# Designing a minibinder against MraZ

The target is the transcriptional regulator MraZ from Calditrichota bacterium.

Target sequence: MARYNFTGEYSCTLDSKRRFNLPSAIRKLIGPEAESTLVFAPGIEENNIYVYPLDEWNKLVARLSKVPMNNHRAQRFIRRFVGGAYQVAIDSQGRLMPPKNLYDKMGIKNEMIILGTINKLEVWDPRTYQAYLDEDKLSLAELVEEINFTDQNHDAAG

Starting binder sequence: MSFSPLGNLTDEELRELVAIALRYIRLIKKGKATEEEKDRGALNMLYIFMDGSDEQVEEILEEAEQ

Predicted structure:
Amino acid sequence: MARYNFTGEYSCTLDSKRRFNLPSAIRKLIGPEAESTLVFAPGIEENNIYVYPLDEWNKLVARLSKVPMNNHRAQRFIRRFVGGAYQVAIDSQGRLMPPKNLYDKMGIKNEMIILGTINKLEVWDPRTYQAYLDEDKLSLAELVEEINFTDQNHDAAG
Amino acid sequence: MSFSPLGNLTDEELRELVAIALRYIRLIKKGKATEEEKDRGALNMLYIFMDGSDEQVEEILEEAEQ
């Protein structure tokens, strides 16, 4: 059983102090191992934000530390991902003050969409999220099949 | 080409990504990977590190270290 099972889509809005309330369904799942801390990191495609409980973040960083140093492409991603991350405390009322610089980079103003994706959350600007949904008509199965087709062509080309 | 799935990968989808990542690692080791394939290999490996099991991550690491 996975430690975290974040699911669902939530709309949240920052208050005048730039805080938002973590949805209760998400807050309930965050155990003491997270030390009341979420880590906000730039998403891989830099159009959203990945958010991890601190305990999950530490596991991910430990895995990433094993990537060979001579894999320069992976190391560049790791530098942006880990180096661009912010640790954010959840207050006693279940509120967060997210990192303004990261929100600005991703075009997130006062309104956000939060998605549960099992071991992490994703934070999106609502307009960016809608544009992403409108653009992406392929199912995940079709995307995986597209990857496999490219691999077959490489074997033939040799 | 950008790969950004919504929601969570199924166990089957994750196994497919592992198989693809292993093939790219082998191509890179043989000096046969294109620049695009090197990029895809790095991304697939990182998706596995983010969402995969400890066993799947270890499988990738063992192949990359050979």

Every structure and outcome described here is a model's prediction rather than an experimental result.

## Helix 2 and its neighbours

Trial 1 mutates the binder's Met50 to Asp and Ala64 to Met. Met50, in helix 2, rests against the target's Ile44, Tyr50, Phe77 and Phe81; Ala64, in helix 3, grazes target Pro68. Predicted binding improves greatly, and both mutations are kept. The binder shifts, Asp50 hydrogen-bonds to target Tyr52 and Asn119 and forms a salt bridge with Lys120, and Met64 settles against Pro68. Either the polar network or the fuller packing could explain the gain.

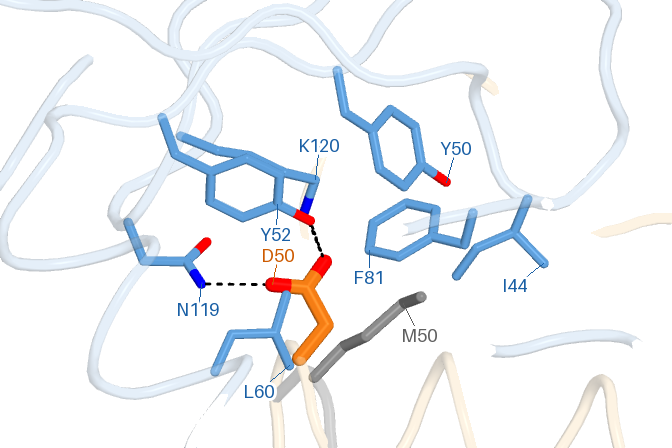
Met50 to Asp near Tyr52, Asn119 and Lys120, with the old side chain gray, the new one orange and target residues blue. Here and below, any dashes link polar atoms that lie close in one sampled model; the description keeps to bonds found in a majority of the models.

Trial 2 changes Tyr24 to Trp, Glu35 to Val and Phe49 to Leu. On the target, Tyr24 brushes Thr150, Glu35 pairs with Arg73, and Phe49 lies against Arg63, Leu64 and Val67. Computed binding falls far below the best design so far, with no reliable pose. Losing a charge pair and shrinking a hydrophobic side chain may both contribute.

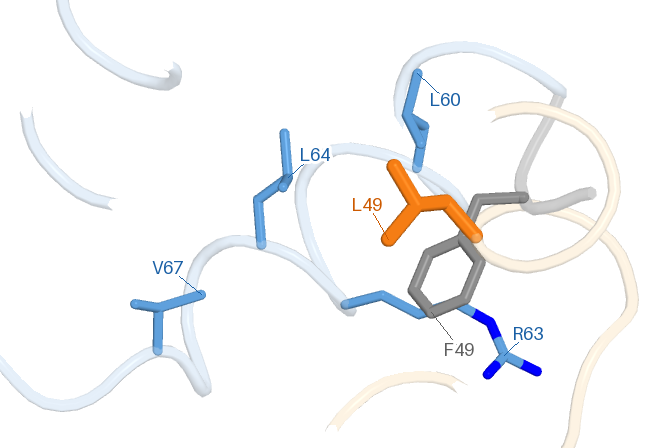
Phe49 to Leu beside target Leu60, Arg63, Leu64 and Val67.

In trial 3, Glu37 goes to Gln and Tyr47 to Leu. Glu37 hydrogen-bonds to target His154; Tyr47 touches target Ile44 and hydrogen-bonds to Glu45. Predicted affinity worsens sharply, and the binder cannot be placed with confidence. Gln can still hydrogen-bond but Leu's side chain cannot, which casts some suspicion on position 47.

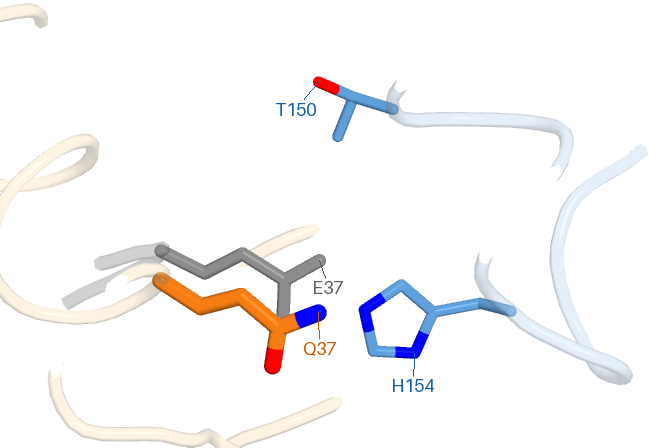
Glu37 to Gln, overlaid on the earlier pose near target Thr150 and His154.

Trial 4 mutates Ser4 to Lys, Arg23 to Ala and Arg40 to Asp. Ser4 has no stable partner, while Arg23 and Arg40 form salt bridges with target Asp151 and Glu146, respectively. The combination is a large predicted loss, leaving no dependable pose. Asp40 would put a negative charge near Glu146, so repulsion is a plausible cause.

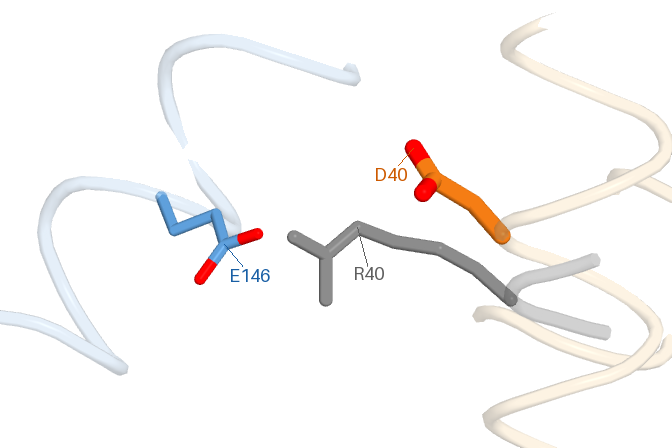
Arg40 to Asp, overlaid on the earlier pose near target Glu146.

Trial 5 changes Met1 to Phe and Leu43 to Ile. Met1 contacts target Leu143, and Leu43 sits against target Ile44 and Phe77. The model predicts a severe regression from the best design so far and cannot settle on a complex. Both positions stay hydrophobic, so shape may matter: Phe is more rigid than Met, and Ile branches closer to the backbone than Leu.

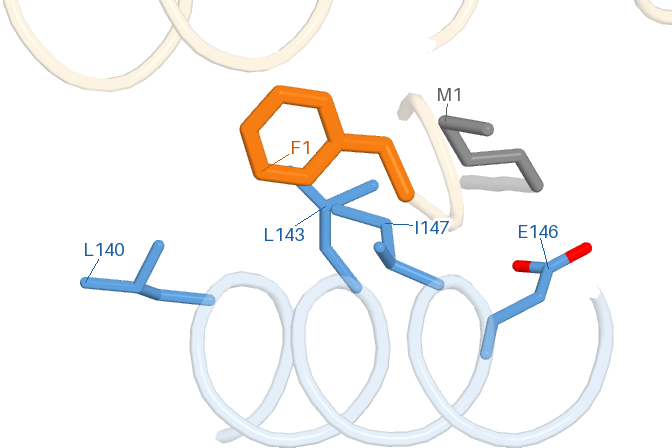
Met1 to Phe, overlaid on the earlier pose near target Leu140, Leu143 and Ile147.

Trial 6 takes Leu6 to Glu, Arg23 to Pro and Glu37 to Ala. On the target, Leu6 skims Leu115 and Thr117, Arg23 pairs with Asp151, and Glu37 bonds to His154. The computed outcome is strongly negative, with no credible pose. Proline may disrupt helix 1, although the other mutations could share the blame.

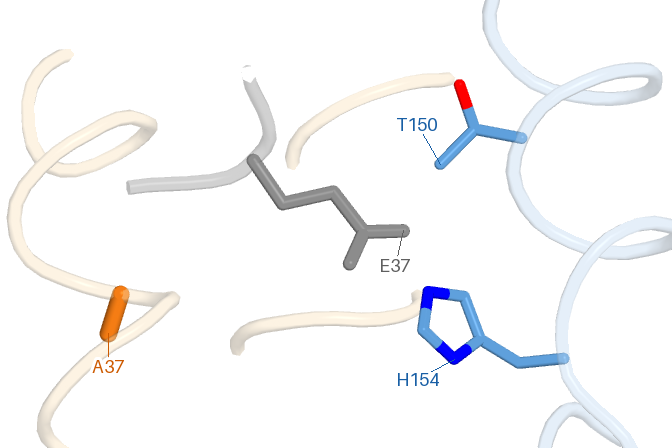
Glu37 to Ala, overlaid on the earlier pose near target Thr150 and His154.

Trial 7 mutates Leu46 to Thr, Tyr47 to Met and Asp51 to Val. Leu46 nestles against target Ile44 and Phe77, Tyr47 bonds to target Glu45, and Asp51 pairs with target Lys120. Expected affinity drops steeply, and the pose is uncertain. Small, polar Thr probably covers the hydrophobic patch poorly, and neither Met nor Val can replace the polar contacts.

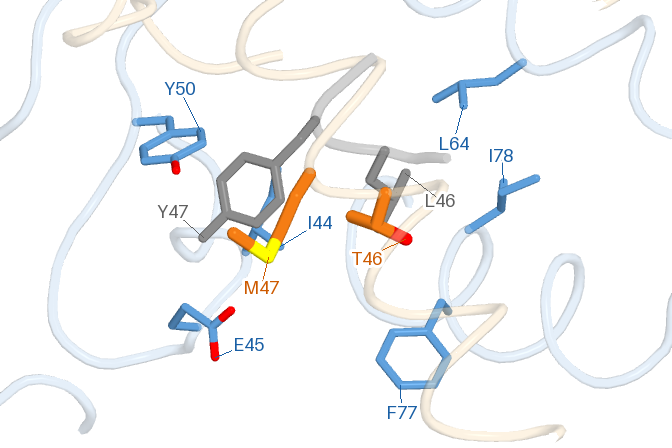
Leu46 to Thr and Tyr47 to Met, overlaid on the earlier pose near target Ile44, Glu45 and Phe77.

## The N-terminal loop and the middle of the interface

Trial 8 changes Ser4 to Lys, Glu36 to Asp and Asp51 to Gln. Of these, only Asp51 has a steady partner, target Lys120. The set is a predicted gain for binding and is carried forward. Lys4 forms a salt bridge with target Glu135 and a backbone hydrogen bond to Tyr132, which the binder's Pro5 and Leu6 now also engage. Asp36 has no lasting target contact and Gln51 only brushes Lys120, so anchoring the loop is the likeliest benefit. It also seems unlikely that Lys4 spoiled trial 4.

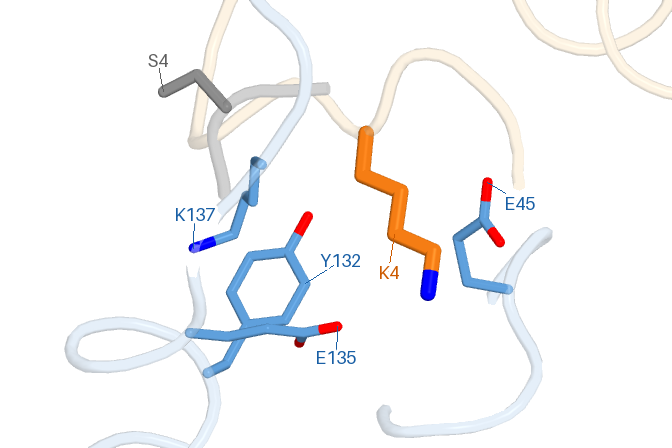
Ser4 to Lys near target Tyr132 and Glu135, with the old binder overlaid on the new pose.

Trial 9 mutates Tyr47 to Arg and Phe49 to Leu. Tyr47 contacts target Ile44 and Glu45; Phe49 spans target Arg63, Leu64 and Val67. Modelled binding regresses from the best design so far. Arg47 gains a salt bridge with Glu45 but leaves Ile44, Leu49 no longer reaches Val67, and the N-terminal loop loosens. The new charge pair apparently cannot compensate for the lost aromatic packing.

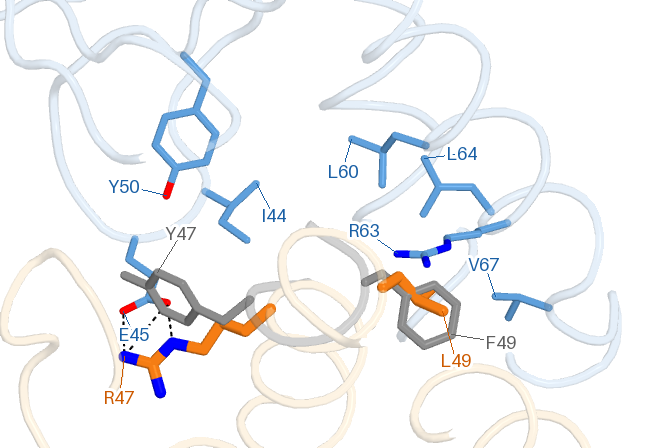
Tyr47 to Arg and Phe49 to Leu near target Ile44, Glu45, Arg63 and Val67.

In trial 10, Lys32 goes to Gln and Leu46 to Phe. Lys32 lies at the edge of target His154, and Leu46 covers target Ile44 and Phe77. Computed binding is about flat, and neither mutation is kept. Gln32 remains peripheral, while Phe46 additionally reaches target Tyr50, Leu60 and Phe81. The patch seems to have room for a ring, but lost contacts elsewhere, including Lys4's salt bridge, may offset the extra packing.

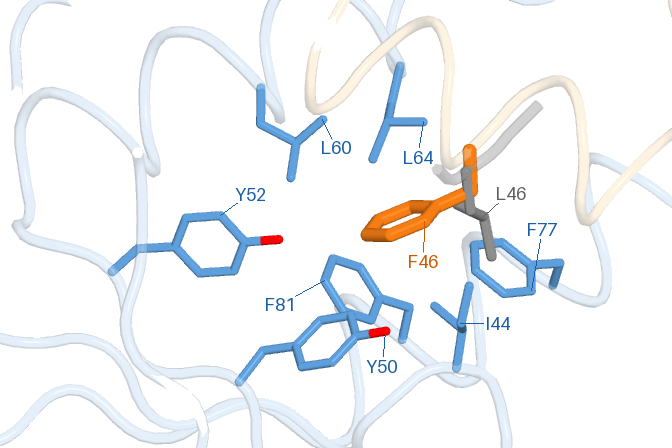
Leu46 to Phe among target Ile44, Tyr50, Leu60, Phe77 and Phe81.

## Around the target's Arg73 and Phe77

Trial 11 changes Leu6 to Asn and Asp39 to Glu. Leu6 rests on target Tyr132 and Leu133; Asp39 lies against target Arg73 and Phe77, with salt bridges to Arg73 and Arg76. Predicted affinity worsens. Glu39 keeps the bridges but loses packing against Arg73, Asn6 loses Leu133, and Lys4 lets go of Tyr132. A looser loop or the longer acid could be responsible.

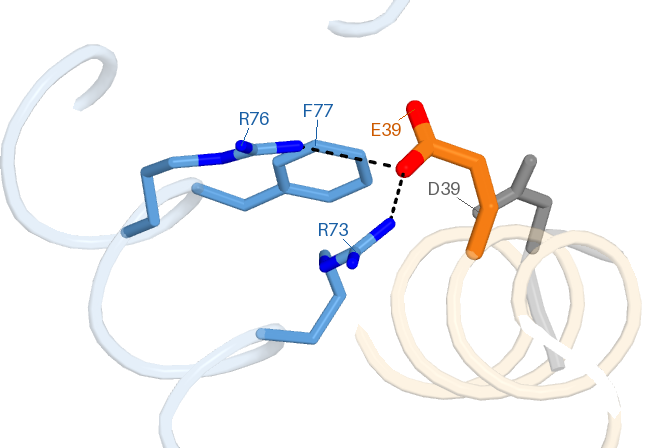
Asp39 to Glu beside target Arg73, Arg76 and Phe77.

Trial 12 mutates Arg23 to Gln, Glu35 to Gln and Asp39 to Trp. Arg23 pairs with target Asp151, and both acids pair with target Arg73. This is a major predicted loss, with no trustworthy pose. Removing both negative charges probably leaves Arg73 unsatisfied, and Trp may also be too bulky.

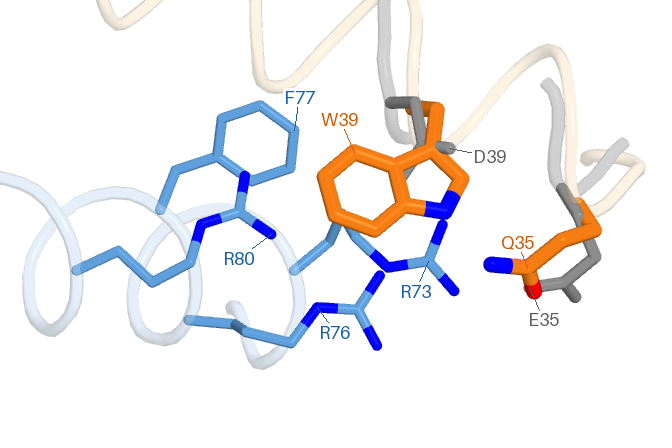
Glu35 to Gln and Asp39 to Trp, overlaid on the earlier pose near target Arg73, Arg76 and Phe77.

Trial 13 takes Ile20 to Asp, Asp39 to Tyr and Glu65 to Leu. On the target, Ile20 contacts Leu143 and Ile147, Asp39 bridges Arg73 and Arg76, and Glu65 grazes Lys66 and Pro68. The prediction is a large regression from the best design so far. The binder shifts: Leu65 meets Pro68, but Asp20 has no steady partner and Tyr39 hardly reaches Arg73. The likely problem is a charge facing a hydrophobic surface, together with a neutral ring facing a basic one.

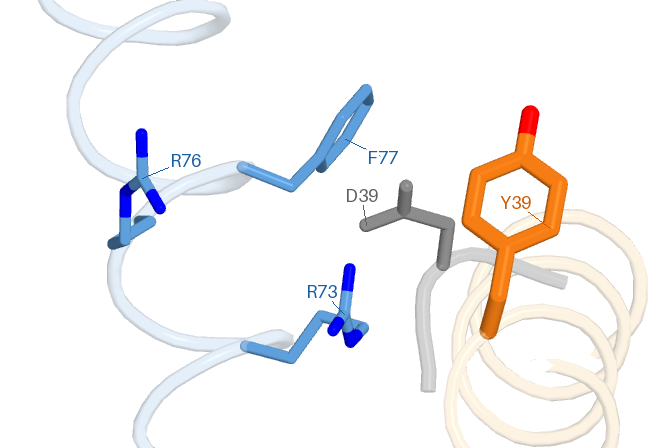
Asp39 to Tyr beside target Arg73, Arg76 and Phe77.

Trial 14 changes Asn8 to Ala and Leu46 to Asn. Asn8 touches target Thr117 and Ile118, and Leu46 sits on target Ile44 and Phe77. The computed effect is strongly negative, and no convincing complex emerges. Like Thr earlier, Asn is probably too polar for position 46.

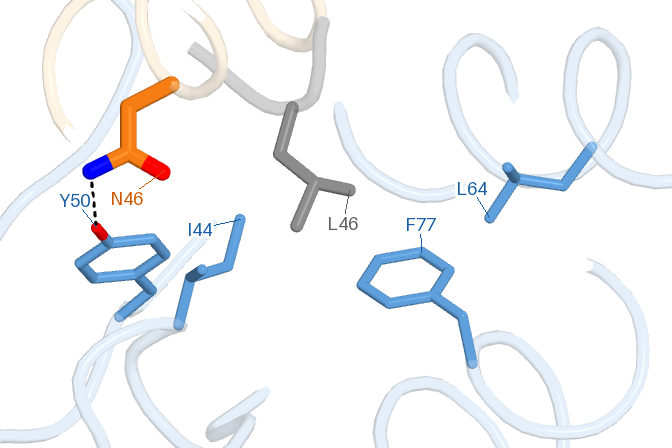
Leu46 to Asn near target Ile44, Tyr50, Leu64 and Phe77.

## Along helix 1

Trial 15 mutates Asn8 to Ala and Glu16 to Leu. Asn8 contacts target Thr117 and Ile118, while Glu16 lies against target Leu140. Predicted affinity improves, and both mutations are kept. Ala8 preserves its contacts, and Leu16 extends across target Leu140, Leu143 and Ile147. Replacing a charge on this hydrophobic stripe plausibly drives the gain. Since Ala8 is tolerated here, Asn46 probably caused the preceding loss.

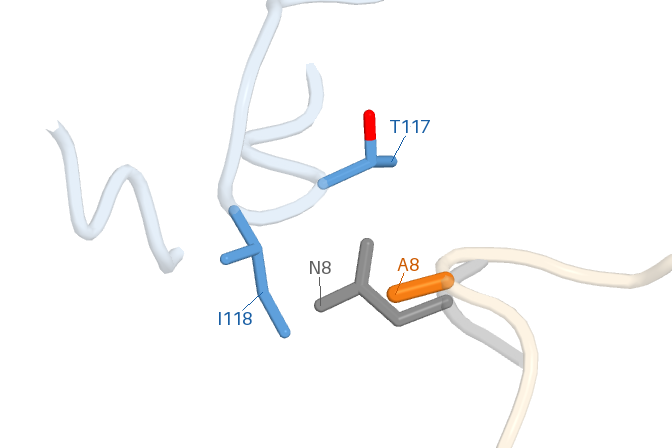
Asn8 to Ala beside target Thr117 and Ile118.

Trial 16 changes Arg23 to Ala and Tyr24 to Leu. Arg23 pairs with target Asp151; Tyr24 hydrogen-bonds to target Glu146 and rests on Thr150. The pair is predicted to be roughly binding-neutral and is not kept. Those contacts vanish, as does Glu37's bond to target His154, while Met1 and Phe3 gain packing on target Leu138 and Leu140. These polar contacts therefore look dispensable, which strengthens the case against Asp40 in trial 4.

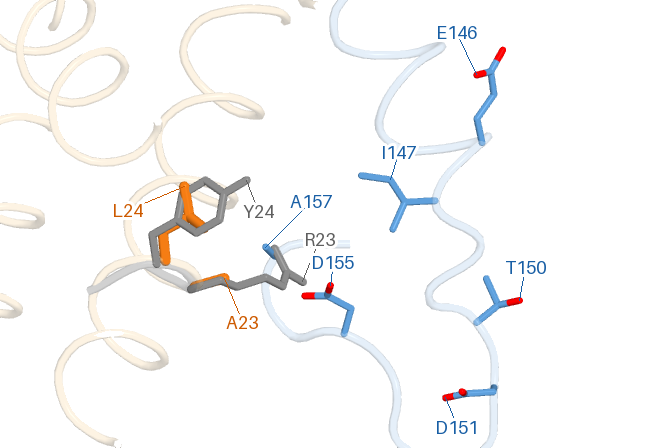
Arg23 to Ala and Tyr24 to Leu near target Glu146, Thr150 and Asp151.

## What the target wants

The best design overall comes from trial 15 and combines the mutations of trials 1, 8 and 15. It is predicted to bind far better than the starting design, with a confidently modelled interface.

Final binder sequence: MSFKPLGALTDEELRLLVAIALRYIRLIKKGKATEDEKDRGALNMLYIFDQGSDEQVEEILEEMEQ

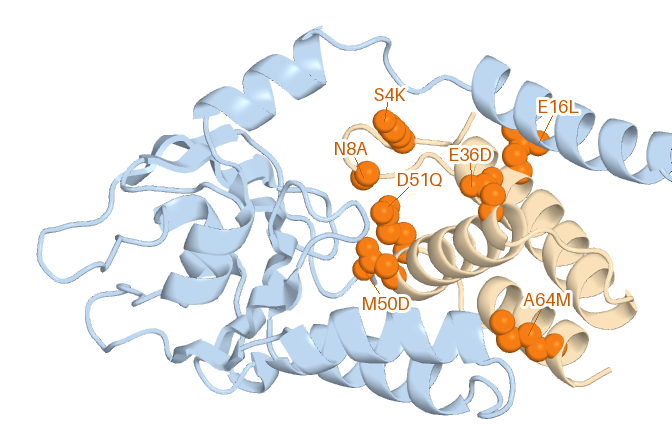
The final complex, with the target pale blue, the binder pale orange and side chains that differ from the start as orange spheres.

Most mutations come in groups, so preferences at single positions are inferences. The predictions favor a hydrophobic centre: binder Leu43 and either Leu or Phe at 46 against target Ile44 and Phe77, flanked by aromatic Tyr47 and Phe49. Binder Leu16 and Ile20 suit the target's Leu140, Leu143 and Ile147 stripe, and Met64 covers target Pro68.

Around these patches, the predictions favor matched charges: binder Glu35 and Asp39 at target Arg73, and binder Asp50 at target Lys120, Tyr52 and Asn119. Lys4 and Leu6 appear to hold the binder's loop near target Tyr132, whereas Arg23 and Tyr24 seem replaceable.

The predictions argue against small polar residues at binder position 46, acids at 20 or 40, aromatic rings at 39, and proline within helix 1.